Side-chain substitutions in a minibinder against ribosome-binding factor A

The target is ribosome-binding factor A from Ichthyocystis, possibly a single domain of it.

Target sequence: MRKKGKLVDKGRRCLQVGDQIREEISRVVRLHLNDPRVPPLTITDVRLVPDFLSAKVFFVPFACSIDVERRSEISAALNSASGFIRSHLYQVLRIKNVPALTFFYDDLFDRASHISSLIDKAIASS

Starting minibinder: QNSRYYREIFENLRKKLPYEIFEKIAEKYPELSEPAKPLLSSIRALYKFDPDKKSYEEKLEFLEKLEKNLEKFVESLEKAAAQ

Computed backbone of the complex, before any changes:
Amino acid sequence: MRKKGKLVDKGRRCLQVGDQIREEISRVVRLHLNDPRVPPLTITDVRLVPDFLSAKVFFVPFACSIDVERRSEISAALNSASGFIRSHLYQVLRIKNVPALTFFYDDLFDRASHISSLIDKAIASS
Amino acid sequence: QNSRYYREIFENLRKKLPYEIFEKIAEKYPELSEPAKPLLSSIRALYKFDPDKKSYEEKLEFLEKLEKNLEKFVESLEKAAAQ
């Protein structure tokens, strides 16, 4: 990797930044976010757009099934706190551009739960 | 740190989808012969699916396909069992 140090360094920093963002969001939400609407939760995935302007942050609460209204409340609380979380990332990660954060309930969890219920129906109907 | 979350989801689904049980259910009702084909194929694919080697979108697409195939199977099964 001769004269590709700048390009590789930028690409390597992109990957490192993505991993650091996921870990730090999880820590900030767990330790520093004092919003009673937000229960204990896991950050399951962070997807950065290529230019670092935004990131999709996927989450799921630790607790068992949470209804649709409660999921919306948690999402709204996290999104209203995105500026606070972003400011924490600035301080900790010391990176030039911290992406804007948008929080989403993890759709994989919903799919797996629905599949599990369909399995139960099949067994019961057979 | 959180990578095992998806691994556990897929492991739990594999435990709940024993191929032989669904194969036997499909043999019991002639109406299930066609919806069983894609479901059993998806169950075989599930046993080989490594979520650590797949993107988020690939995992989601896989579960959507499995869900669709299982929905069709369950609909046919409920109709067949109701008579």
């Amino acid at each position: 990797m001769r004269k590709k140090g700048k390009l590789v360094d930028k690409g390597r920093r992109c990957l490192q930044v993505g991993d650091q963002i996921r870990e730090e969001i999880s820590r900030v939400v767990r330790l520093h976010l004092n919003d009673p609407r937000v229960p204990p939760l896991t950050i399951t995935d962070v997807r950065l757009v290529p230019d670092f302007l935004s990131a999709k942050v996927f989450f799921v609460p630790f607790a068992c099934s949470i209804d649709v209204e409660r999921r919306s409340e948690i999402s709204a609380a996290l999104n209203s706190a995105s500026g606070f979380i972003r400011s924490h990332l600035y301080q900790v990660l010391r990176i030039k551009n911290v992406p804007a954060l948008t929080f989403f309930y993890d759709d994989l969890f919903d799919r797996a739960s629905h599949i599990s219920s369909l399995i139960d129906k099949a067994i019961a109907s057979s | 740190q959180n990578s095992r979350y998806y691994r556990e989801i897929f492991e739990n689904l594999r435990k709940k989808l024993p191929y032989e049980i669904f194969e036997k259910i499909a043999e019991k009702y002639p109406e299930l012969s066609e919806p069983a084909k894609p479901l059993l194929s998806s169950i075989r694919a599930l046993y080989k699916f490594d979520p650590d080697k797949k993107s988020y979108e690939e995992k989601l697409e896989f579960l959507e396909k499995l869900e669709k195939n299982l929905e069709k199977f369950v609909e046919s099964l409920e109709k067949a069992a109701a008579q």

All structures here are computed rather than measured, as is every judgment that a substitution strengthens, weakens or preserves binding.

1. Glu71Arg is flagged as probably making no difference to predicted affinity relative to the reference, meaning the best design so far, here the starting one. In binder helix 4, Glu71 rests against the target's His114 and Leu118. Arginine keeps only Leu118, and binder Glu67 also loses hold of His114. Neither the charge here nor those histidine contacts seem essential, and the reference stands.

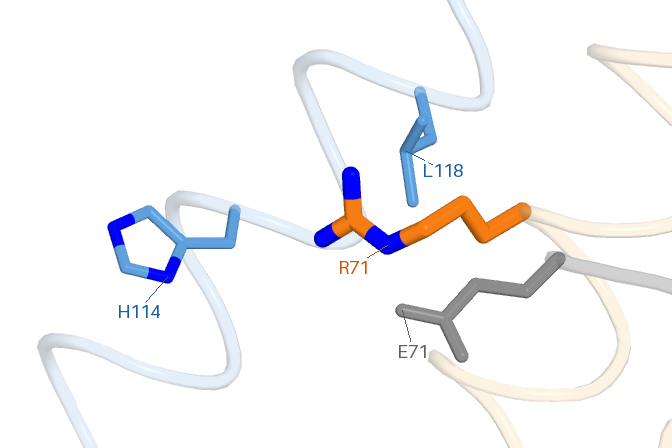
Glu71Arg beside target His114 and Leu118, with the old side chain gray, the new one orange and target residues blue. Dashes in these pictures mark polar contacts in a single prediction; the text counts only contacts that most of the models share.

2. With the reference as baseline, Phe22Tyr leaves predicted affinity about level. The phenylalanine, in binder helix 2, lies against target Ala122, whereas tyrosine only grazes Ile119, Ala122 and Ile123. The salt bridge from binder Lys16 to target Asp120 also goes. The added hydroxyl brings no evident benefit beside this nonpolar patch, and Phe22 stays.

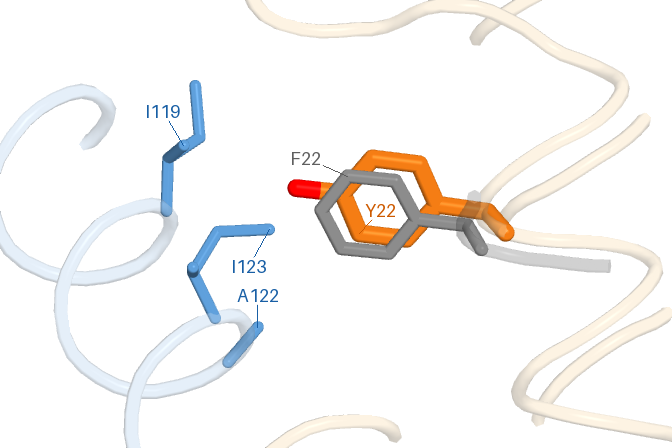
Phe22Tyr with target Ile119, Ala122 and Ile123.

3. For this binder, Ile25Asn is predicted to be binding-neutral. The helix 2 isoleucine leans on the target's last residue, Ser126, and asparagine hydrogen-bonds to it instead. Binder Pro18 gains contact with target Ile119 and Ile123, while binder Leu70 leaves Ile119. These exchanges may roughly cancel, and the substitution is not kept.

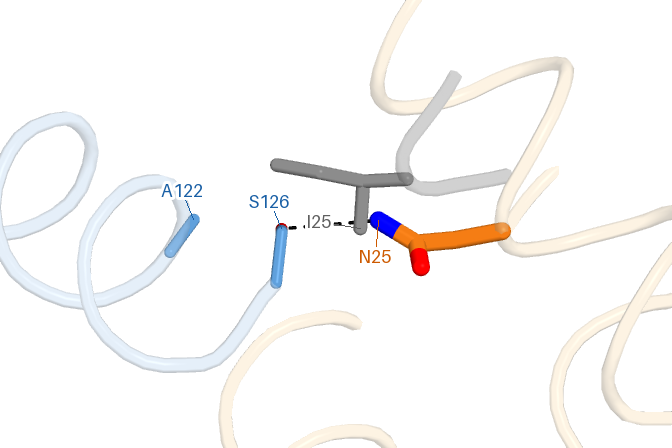
Ile25Asn with target Ala122 and Ser126.

4. The modeled complex suggests that Leu63Val binds about as well as the reference. From binder helix 4, leucine reaches the target's Leu108, Arg111 and Ile115, but the shorter valine misses Ile115. Other contacts shift, with binder Ile9 meeting target Leu108 and binder Val74 meeting target Leu118, which may compensate. Leu63 remains.

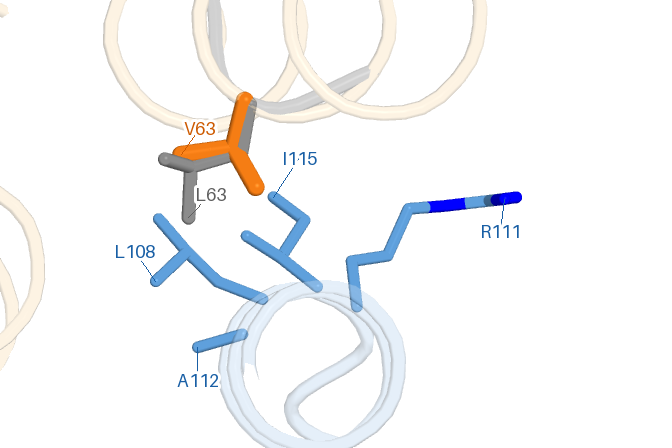
Leu63Val with target Leu108, Arg111, Ala112 and Ile115, the old binder superimposed on the new pose.

5. The predicted verdict on Glu67Gln is an equivalent binder. This helix 4 glutamate forms a salt bridge with target Arg111 and a hydrogen bond with His114. Glutamine hydrogen-bonds to Arg111 instead and still lies against His114 and Ile115. A neutral polar group appears sufficient, perhaps because binder Glu64 also pairs with that arginine. The reference is unchanged.

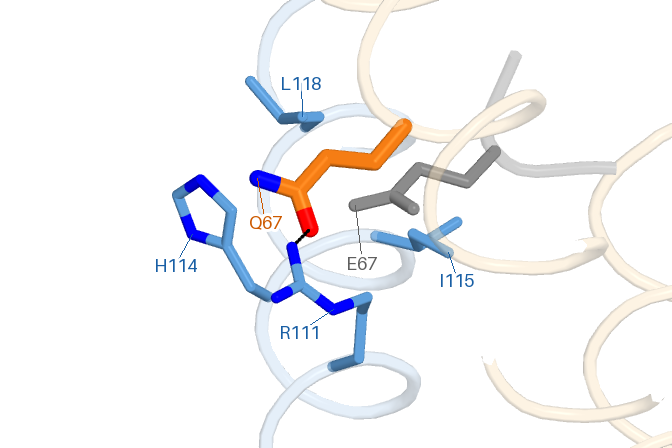
Glu67Gln among target Arg111, His114, Ile115 and Leu118.

6. Tyr56Trp is flagged for a possible gain in predicted affinity. Tyrosine, in binder helix 4, sits against the target's Phe58, Asp106 and Leu108, hydrogen-bonding to Asp106 and the backbone of Asp107. Tryptophan gives up the backbone bond but retains Phe58, Leu108 and a hydrogen bond to Asp106. With no new partner gained, a plausible explanation is that the larger ring covers the nonpolar surface better while still offering a donor. This mutant becomes the reference.

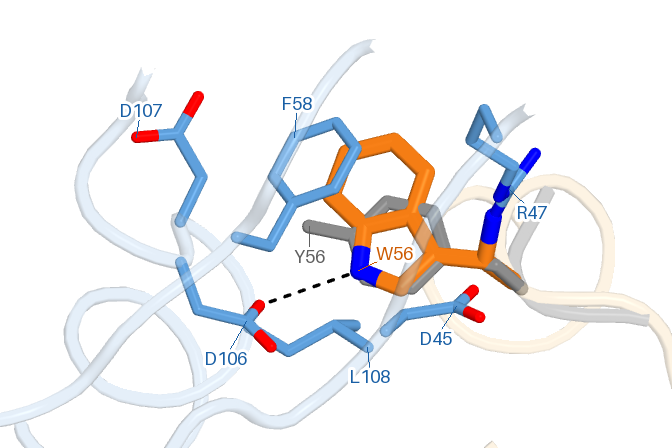
Tyr56Trp with target Asp45, Arg47, Phe58, Asp106, Asp107 and Leu108.

7. Measured against the new reference, Ala81Gly holds computed affinity near baseline. Alanine, at the far end of binder helix 4, only brushes target Ser125, and glycine makes no lasting contact. The lost methyl group seems to have contributed little, and the substitution is set aside.

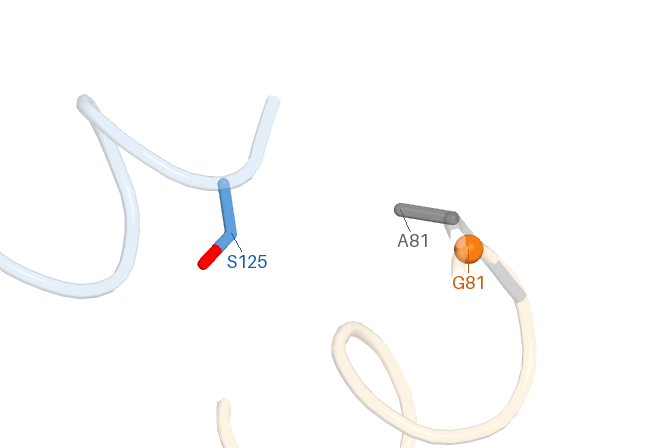
Ala81Gly near target Ser125.

8. Lys28Leu is expected neither to help nor to hinder binding. The lysine in binder helix 2 hardly reaches target Ser126, while leucine settles against it. A small polar residue at the chain's end probably offers leucine little surface to bury, so the reference keeps Lys28.

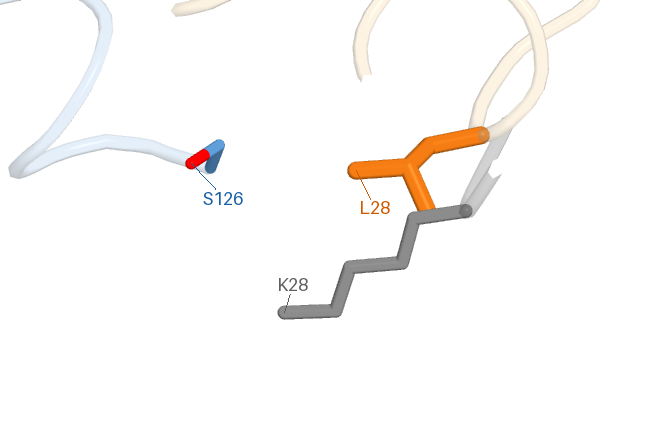
Lys28Leu beside target Ser126.

9. Modeling suggests that Trp56Lys loosens binding relative to the reference. Lysine still touches target Phe58 and turns the hydrogen bond with Asp106 into a salt bridge, but it loses Leu108. Charge pairing apparently cannot replace a broad ring spanning both hydrophobic residues. Trp56 is retained.

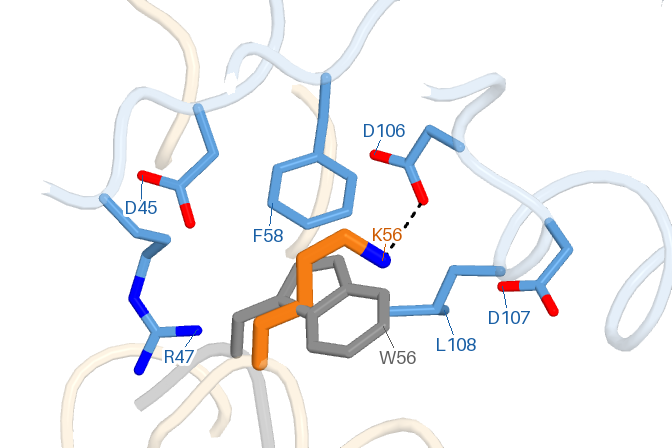
Trp56Lys with target Asp45, Arg47, Phe58, Asp106, Asp107 and Leu108.

10. For Lys59Tyr, the prediction is an impaired binder. Both side chains contact target Leu108 from binder helix 4, but with tyrosine present, binder Leu63 loses Leu108 and binder Asn2 no longer nestles against target Thr44. The rigid ring may displace its neighbors where a flexible lysine fits among them. The mutant is dropped.

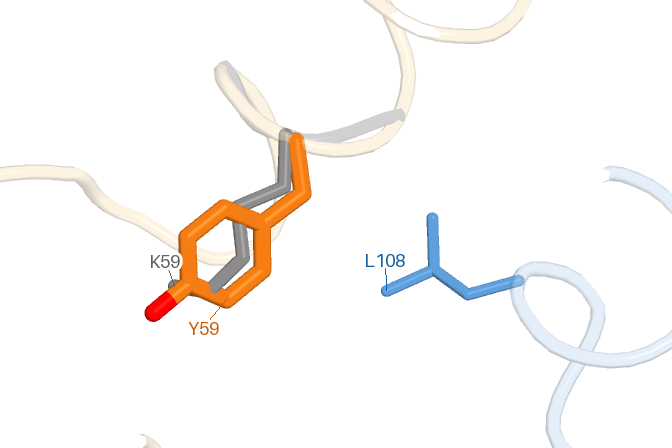
Lys59Tyr beside target Leu108, the old binder superimposed on the new pose.

11. Lys28Phe registers as a likely neutral change in computed affinity. Lysine's glancing contact with target Ser126 gives way to a ring with no persistent partner. Together with the leucine mutant, this suggests that binder position 28 is too peripheral for hydrophobic bulk to matter. The reference stands.

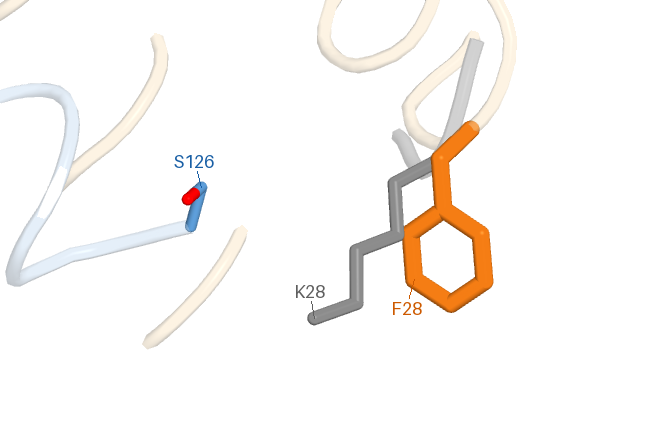
Lys28Phe near target Ser126.

12. Taking the reference as baseline, Val74Ile raises predicted affinity. Valine in binder helix 4 touches the target's Lys121 and Ala122, and isoleucine keeps both while extending to Leu118. Nearby, binder Leu77 gains target Ser126, although binder Leu63 and Leu70 lose target Leu108 and Ile115, respectively. The extra carbon probably fills space along the target helix's hydrophobic face. The mutant, which also carries Trp56, becomes the reference.

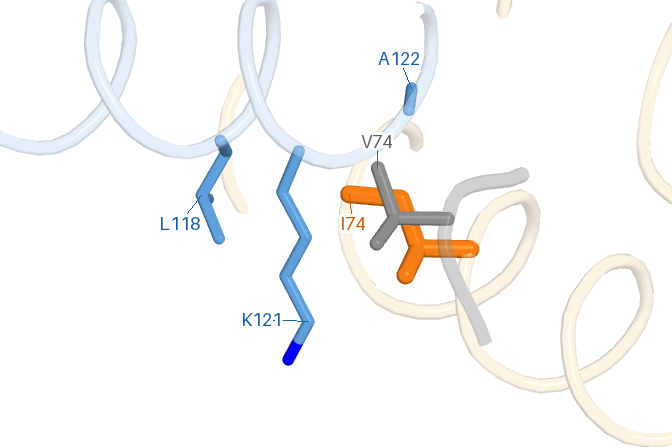
Val74Ile with target Leu118, Lys121 and Ala122.

13. In this binder, Asn12Met is predicted to hinder binding severely. The helix 1 asparagine has no stable target contact, and methionine gains one with Ser116. However, binder Gln1 loses its contacts with target Asp19 and Asp45, and binder Asn2 loses its backbone hydrogen bond to target Thr44. The new contact may come at the price of unseating the binder's N-terminus. Asn12 stays.

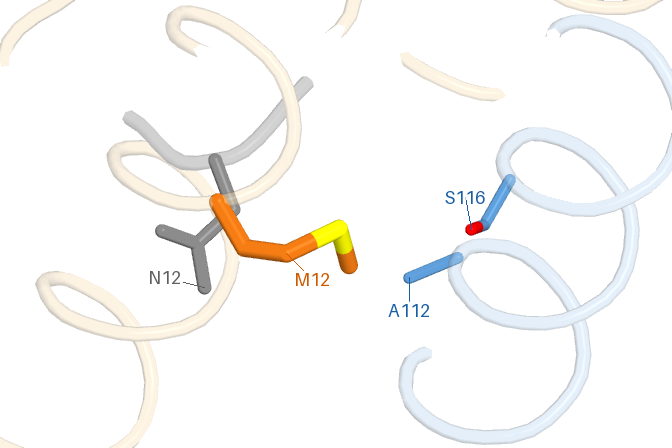
Asn12Met with target Ala112 and Ser116.

14. The model indicates that Lys15Arg leaves binding essentially as it is in the reference. Neither residue engages the target from this spot in binder helix 1, and the positive charge is conserved. Binder Leu63 regains target Leu108 without evident benefit, and the substitution is not adopted.

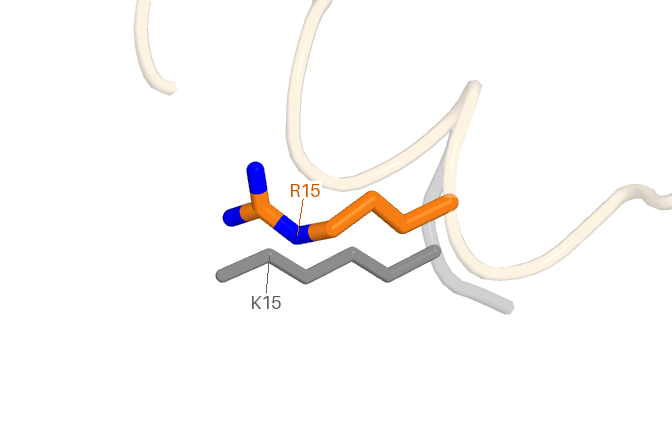
Lys15Arg, with no target residue near enough to draw.

15. The computed verdict on Pro18Leu is a weaker binder. In the loop after binder helix 1, neither residue makes steady contact with the target, and the mutant even adds contacts elsewhere, such as binder Leu13 with target Ser116. The contacts do not explain the decline, though proline's rigidity may help shape the loop. Pro18 is kept.

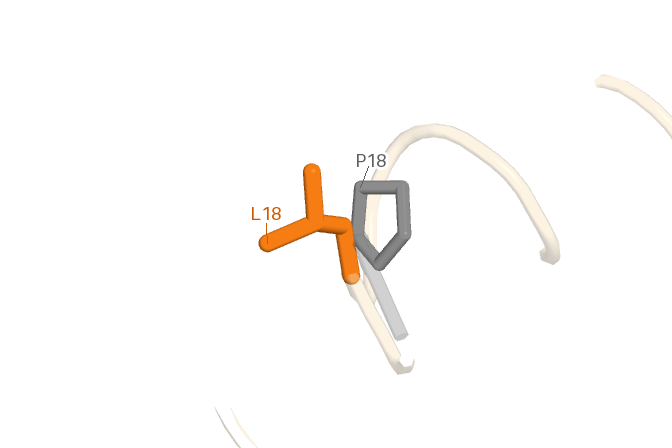
Pro18Leu, with no target residue close enough to show.

16. Trp56Asp is flagged for a large loss of predicted affinity. Aspartate forms a salt bridge with target Arg47 but abandons Phe58, Asp106 and Leu108, and the binder's Gln1 and Asn2 lose their backbone hydrogen bonds to the target. Short and acidic, it can neither cover the hydrophobic patch nor donate a hydrogen bond to Asp106, which may explain a steeper fall than with lysine. The reference retains tryptophan.

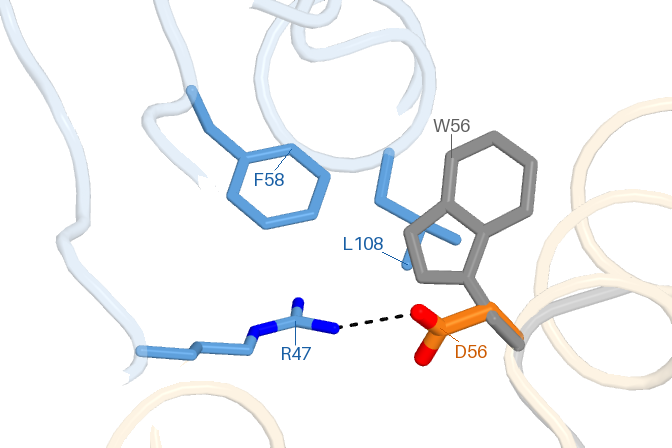
Trp56Asp with target Arg47, Phe58 and Leu108, the old binder superimposed on the new pose.

17. Compared with the reference, Leu77Trp lowers predicted affinity. Leucine in binder helix 4 contacts the target's Ala122, Ser125 and Ser126, and tryptophan loses Ser125. In binder helix 2, Phe22 also parts from target Ile119 and Ala122, and Ile25 from Ser126. The bulky ring may crowd that helix away from the target, and Leu77 stays.

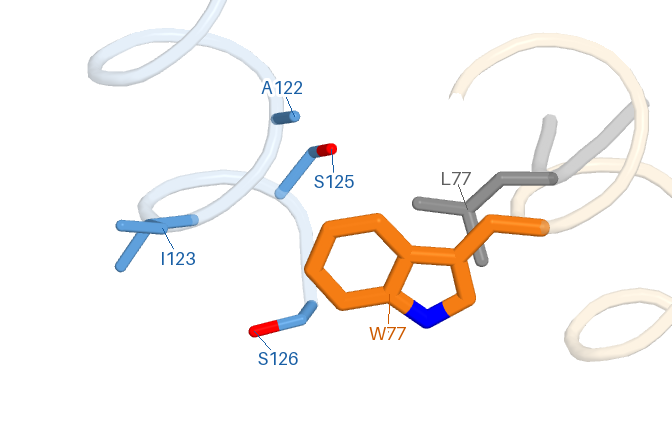
Leu77Trp with target Ala122, Ile123, Ser125 and Ser126.

The best design overall is Tyr56Trp + Val74Ile, which has a confidently modeled interface and is predicted to bind better than the starting design.

Final sequence: QNSRYYREIFENLRKKLPYEIFEKIAEKYPELSEPAKPLLSSIRALYKFDPDKKSWEEKLEFLEKLEKNLEKFIESLEKAAAQ

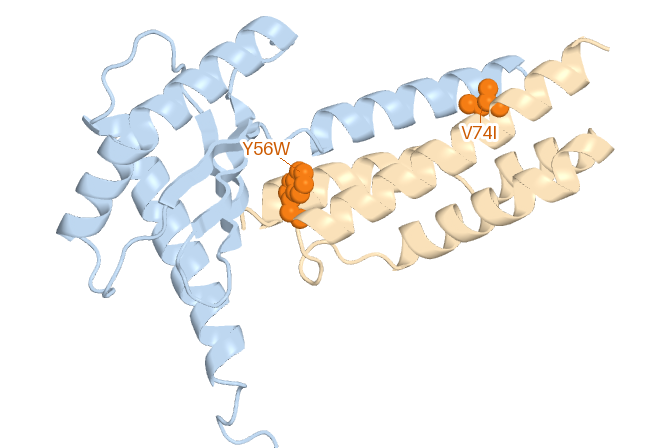
The whole final complex, with the target pale blue, the binder pale orange and the side chains that differ from the start as orange spheres.

The predictions favor a binder that covers the hydrophobic face of the target's C-terminal helix, from Leu108 through Ile115, Leu118 and Ile119 to Ala122. Binder Ile9, Leu13, Leu17, Phe22, Leu60, Leu63, Leu66 and Leu70 supply much of that cover. At one end, binder position 56 does best with a large aromatic hydrogen-bond donor, tryptophan, facing target Phe58, Asp106 and Leu108. Toward the other, isoleucine suits binder position 74 and leucine suits 77.

Polar contacts border this core in the model. The binder's N-terminus and Tyr6 hold the target strand at Thr44, while binder Lys16, Glu57, Glu64 and Glu78 pair with target Asp120, Arg47, Arg111 and Lys121, respectively, although these binder residues were never varied. Binder position 67 accepts an acid or an amide, and the substitutions tried at 15, 22, 25, 28, 63, 71 and 81 matter little.

The predictions argue against charged residues at binder position 56, bulky rings at 59 and 77, methionine at 12 and leucine in place of Pro18. They favor modest enlargement of well-placed nonpolar side chains, provided the neighboring parts of the binder stay seated on the target.